Researcher: The target is the bacterial UPF0102 protein H7097_01055: MTTFTIGRQAEKVAAEYLRAKGYEILEQNYRTRFCEIDIIARKNKFLYFTEVKYRRSDAQGGGLEYITSKKLKQMAFAANTWLQERPAPRGYYLAAIEVGGSAFTVRNFIESLTI
The starting binder is a nanobody: QVQLQESGGGLVQAGGSLRLSCAASGSSLSLRSVGWYRQAPGKEREFVAGIRLLDYTNYADSVKGRFTISRDNAKNTVYLQMNSLKPEDTAVYYCAVLRLVGGNLKELDDDDYAYWGQGTQVTVSS
How does it sit?

Modeller: These structures and outcomes are model predictions, untested by experiment. Numbering is sequential along each chain, with no antibody scheme. Leu31 in CDR1, with Leu53, Leu54 and Tyr56 in CDR2, lies along the target's helical surface from Ser69 to Asn80. In CDR3, Leu100 and Val101 pack against the target's Tyr92–Leu94 strand. The backbones of Val101 and Gly102 hydrogen-bond to target Tyr92, and that of Asn104 to target Pro89 and Arg90. Binder Asp109 and Asp112 form salt bridges with that arginine.

Researcher: How do Arg52Ile, Leu54Asp, Val101Met and Asp112Gly together affect recognition of the target?

Modeller: Predicted recognition suffers, so the starting design stays. No reliable pose emerges. Asp54 puts a charge where leucine meets target Ala76 and Phe77, and Gly112 cannot keep the salt bridge to target Arg90. Either could hurt, but no change can be singled out.

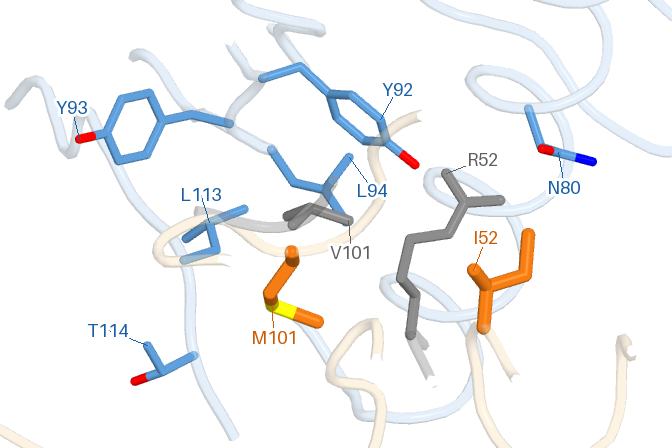
Val101Met and Arg52Ile near target Asn80, Tyr92 and Leu94, with old side chains gray, new ones orange and target residues blue. Dashes in these pictures mark polar contacts in a single prediction; some don't hold up in repeat predictions, and the text doesn't count them.

Researcher: How would Arg32Lys, Asn104Asp, Glu107Asp and Asp112Glu change engagement with the target?

Modeller: They strengthen predicted engagement, giving a new running best. Lys32 hydrogen-bonds to the backbone of target Thr114, where arginine had no steady contact. Asp104 keeps its backbone bonds, and the Asp107 backbone now bonds to target Arg90. The longer Glu112 trades its salt bridge for packing on target Phe46 and a hydrogen bond to Tyr93. The credit belongs to the group.

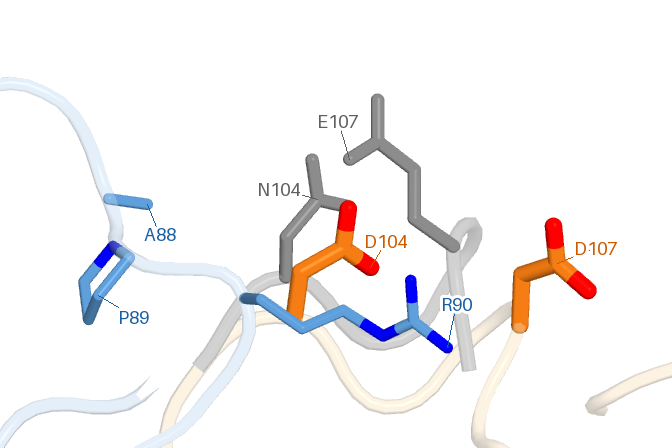
Asn104Asp and Glu107Asp beside target Ala88, Pro89 and Arg90.

Researcher: Is Val101Leu neutral for binding?

Modeller: No, it is predicted to be detrimental and is dropped. Leucine keeps the backbone bond to target Tyr92 and reaches Ala76, but loses valine's packing on Tyr93 and Thr114. The shorter valine may simply fit this strand better.

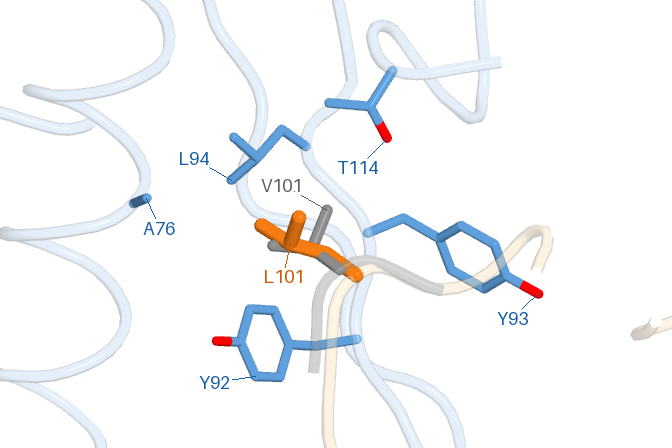
Val101Leu among target Ala76, Tyr92, Tyr93, Leu94 and Thr114.

Researcher: Is binding preserved with Tyr56Gly?

Modeller: Yes, predicted binding is essentially preserved, and the running best stays. This CDR2 position loses its packing on target Asn80, while binder Leu53 shifts from target Ala76 to Lys73. The ring apparently contributes little.

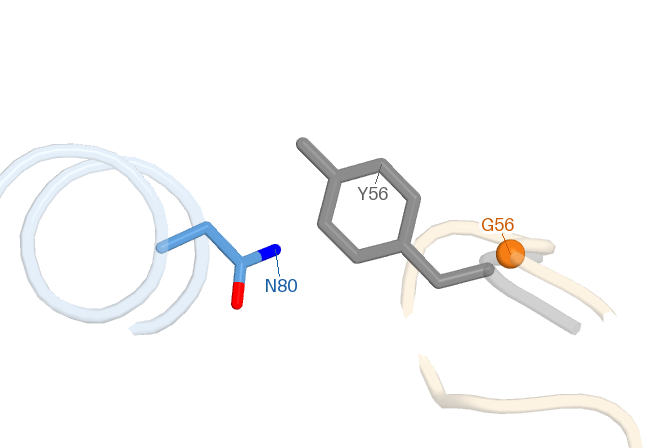
Tyr56Gly beside target Asn80.

Researcher: Do Val101Ile, Gly103Asp, Asp109Pro and Glu112Leu bring stronger predicted binding than the running best?

Modeller: No, predicted binding weakens sharply, and all are discarded. The pose becomes uncertain. Pro109 cannot form the salt bridge to target Arg90, nor Leu112 the side-chain hydrogen bond to target Tyr93, though these CDR3 changes cannot be judged separately.

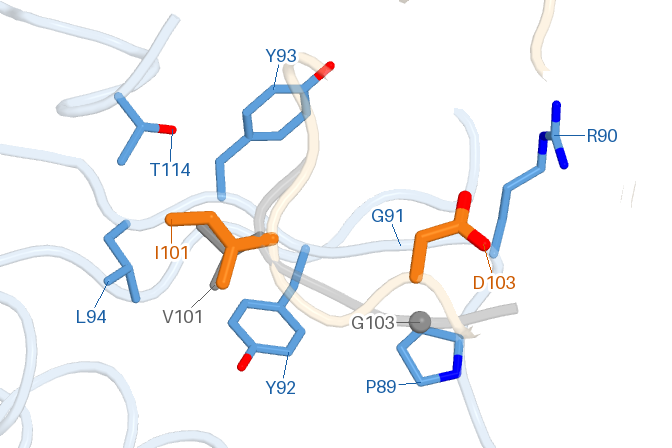
Val101Ile and Gly103Asp along the target's Pro89–Leu94 stretch.

Researcher: What does Leu98Tyr do to recognition?

Modeller: Predicted recognition suffers badly, so leucine stays. It only grazes target Ile115, and tyrosine yields no dependable pose. The contacts do not explain this; perhaps the larger ring disturbs the base of CDR3.

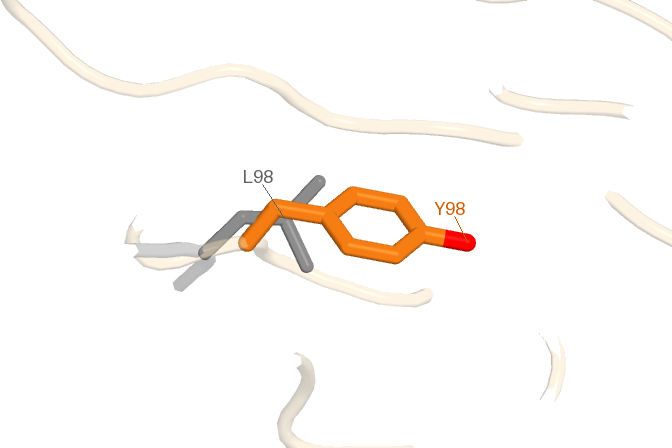
Leu98Tyr, with no target residue close enough to be drawn.

Researcher: How would Leu54Trp alter engagement?

Modeller: It greatly weakens predicted engagement and is rejected. Leucine in CDR2 nestles against target Lys73, Ala76 and Phe77, whereas tryptophan leaves the binder without a convincing placement. The rigid indole is probably too bulky for that helical patch.

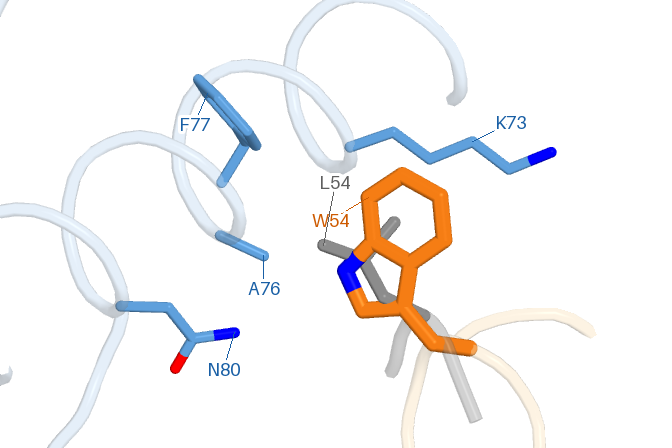
Leu54Trp near target Lys73, Ala76, Phe77 and Asn80.

Researcher: Is Gly102Asn a neutral change?

Modeller: No, it is predicted to be highly detrimental, so glycine remains. Its backbone hydrogen-bonds to target Tyr92, and asparagine gives no trustworthy pose. That pairing may need glycine's small size or its freedom to adopt unusual backbone angles.

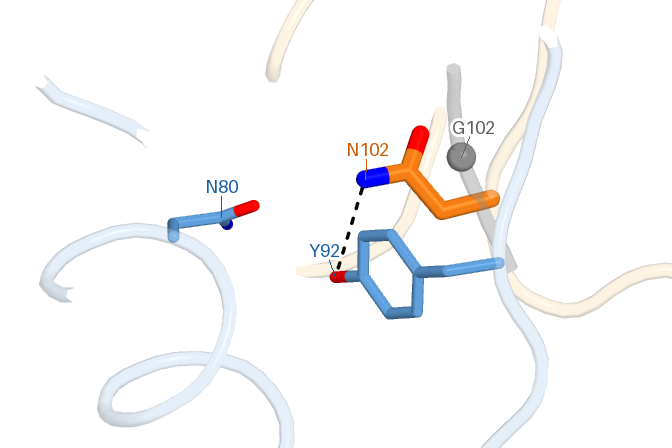
Gly102Asn near target Asn80 and Tyr92.

Researcher: Does binding hold up with Leu53Ala?

Modeller: No, predicted binding is much reduced, and leucine is kept. It packs against target Leu72 and Ala76, while the alanine design has no well-defined pose. A methyl group is probably too small to cover that hydrophobic patch.

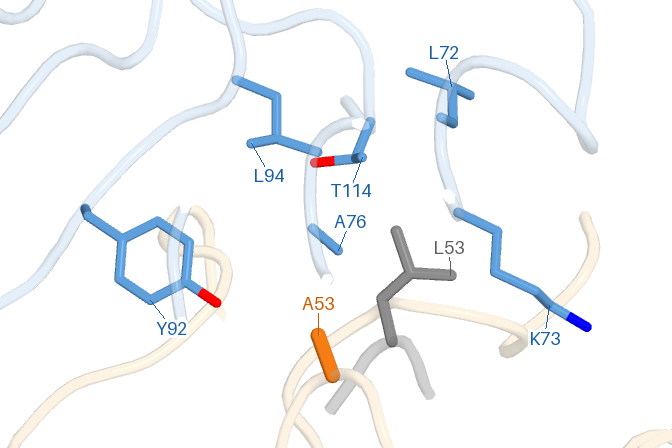
Leu53Ala facing target Leu72, Lys73 and Ala76.

Researcher: Is Tyr56Phe expected to bind more strongly than the running best?

Modeller: No, predicted binding roughly matches it, so tyrosine stays. Both rings rest on target Asn80. As with glycine here, the result suggests a tolerant position with no need for the hydroxyl.

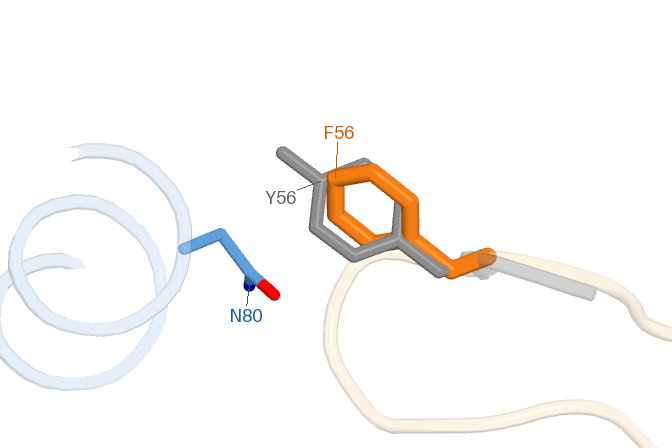
Tyr56Phe beside target Asn80.

Researcher: Could you explain the effect of Leu100Pro on recognition?

Modeller: Predicted recognition improves, and this becomes the running best. Leucine packs on target Tyr93; proline adds Phe46 and Gly91. Binder Arg99 exchanges a hydrogen bond to target Ser112 for packing on Tyr93. Binder Lys32 gains contact with target Ile115, and the Leu105 backbone bonds to target Arg90. Proline's ring may hold CDR3 in a shape that suits this surface.

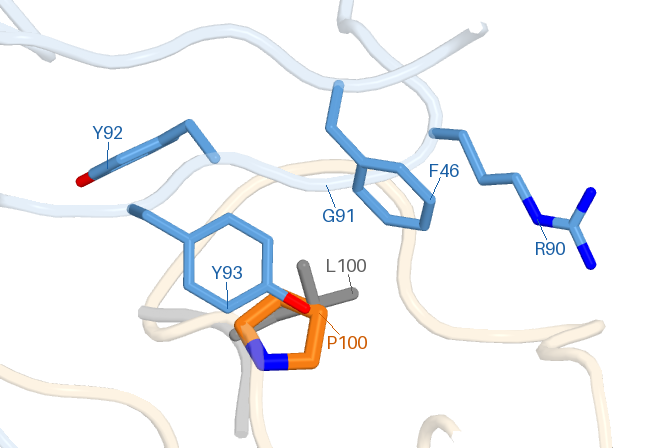
Leu100Pro against target Phe46, Gly91 and Tyr93.

Researcher: What would Leu105Phe do to engagement?

Modeller: It leaves predicted engagement about the same and is not adopted. Both residues hydrogen-bond to target Arg90 through the backbone, which probably explains why the side chain matters little.

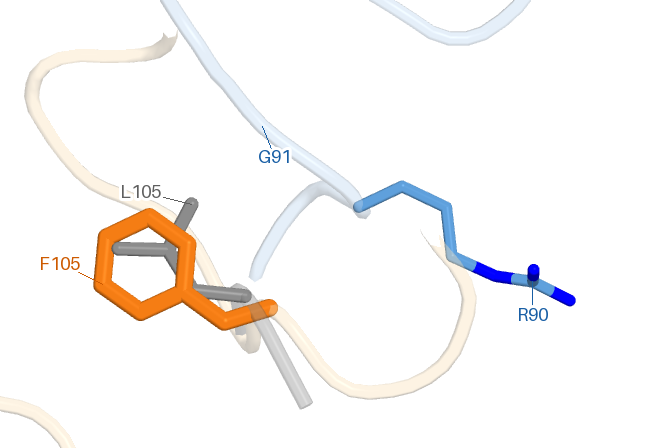
Leu105Phe near target Arg90 and Gly91.

Researcher: Is Leu53Trp neutral as far as binding goes?

Modeller: No, the prediction is detrimental, so leucine stays. In the running best it touches target Ala76. Tryptophan also reaches Leu72, Lys73 and Leu94, but binder Asp104 loses packing on target Arg90. The extra bulk may nudge the binder out of position. With alanine also faring poorly, a medium size seems to suit this site.

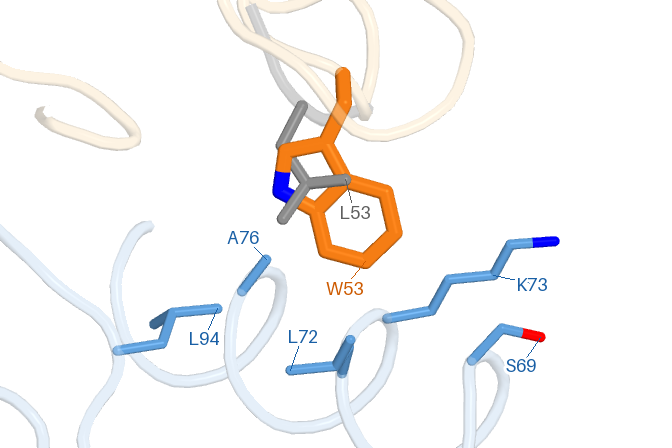
Leu53Trp among target Leu72, Lys73, Ala76 and Leu94.

Researcher: Is binding preserved in the Lys106Arg variant?

Modeller: It is predicted to be preserved and improved, making this the running best. Neither side chain touches the target steadily, so the contacts offer no explanation. An indirect effect on CDR3's shape is possible.

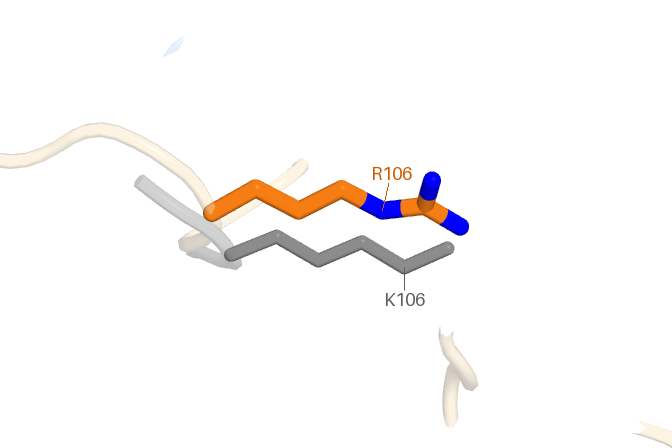
Lys106Arg, with no target residue near enough to be drawn.

Researcher: Does Pro100Ile give stronger predicted binding than the running best?

Modeller: No, predicted binding weakens greatly, and proline is retained. Isoleucine touches the same target residues, Phe46, Gly91 and Tyr93, but contacts elsewhere shift. The Asp104 backbone switches from target Pro89 to Arg90, and Leu105 loses its bond to that arginine. Binder Lys32 moves from target Ile115 to Thr114, while Val101 gains target Tyr93. Since proline also beats leucine, its backbone constraint probably matters more than hydrophobic contact alone.

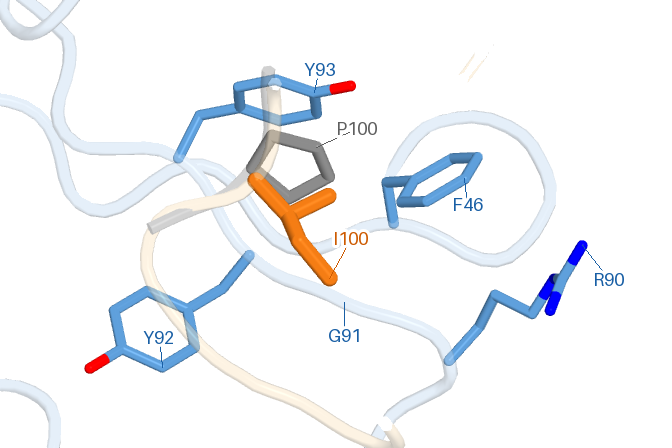
Pro100Ile against target Phe46, Gly91 and Tyr93.

Researcher: How does Gly103Met affect recognition?

Modeller: Predicted recognition suffers, so glycine stays. It only brushes the target's Pro89–Tyr92 stretch, whereas methionine packs along it and forms a backbone bond with Arg90. Other gains include a salt bridge from binder Asp109 to target Lys45. However, Pro100 loses target Gly91, and Val101 loses target Leu94 and Thr114. The new side chain may pull CDR3 away from more valuable packing.

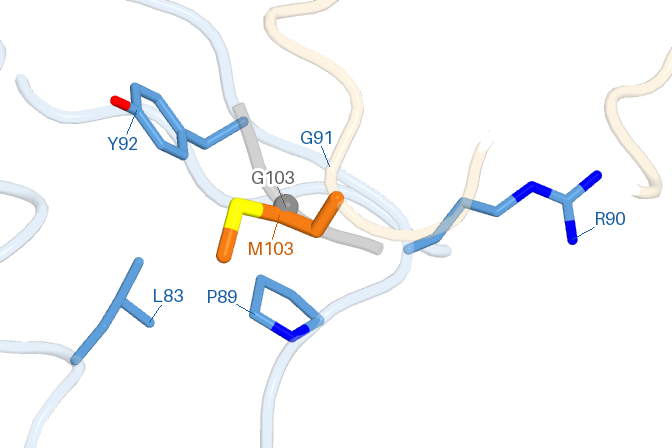
Gly103Met along target Pro89, Arg90, Gly91 and Tyr92.

Researcher: Which design is best overall?

Modeller: The one carrying Arg32Lys, Leu100Pro, Asn104Asp, Lys106Arg, Glu107Asp and Asp112Glu. It is predicted to bind far better than the start, with a confidently modelled interface.
Its sequence is: QVQLQESGGGLVQAGGSLRLSCAASGSSLSLKSVGWYRQAPGKEREFVAGIRLLDYTNYADSVKGRFTISRDNAKNTVYLQMNSLKPEDTAVYYCAVLRPVGGDLRDLDDDEYAYWGQGTQVTVSS

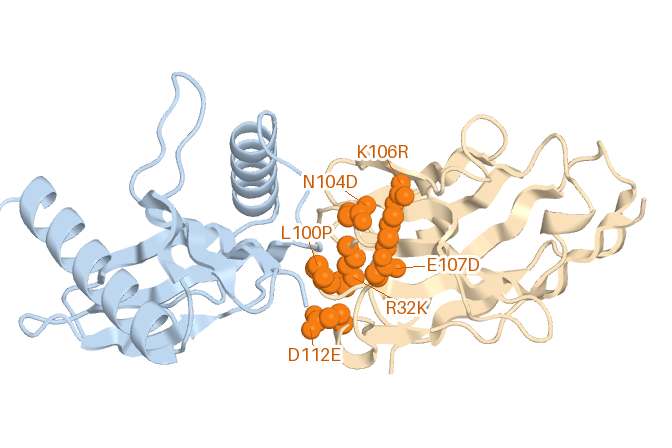
The final complex, with the target pale blue, the binder pale orange and side chains differing from the start as orange spheres.

Researcher: What does this target want from a binder?

Modeller: The predictions favor a CDR3 that follows the target's Pro89–Leu94 stretch through backbone hydrogen bonds, with rigid proline at binder position 100, compact valine at 101 and glycine at 102 and 103. The best design also has acidic Asp109 pairing with target Arg90, and Glu112 reaching target Phe46 and Tyr93, though neither is assessed alone. Arginine is favored at binder position 106, for unclear reasons.

Against the target's helical surface, the predictions favor medium-sized hydrophobic leucines at binder positions 53 and 54. Positions 56 and 105 tolerate the changes tried. They argue against bulky aromatics at 53, 54 or 98, shrinking Leu53, and replacing Pro100 or those glycines. Added contacts can still accompany a worse prediction when the surrounding fit is disturbed.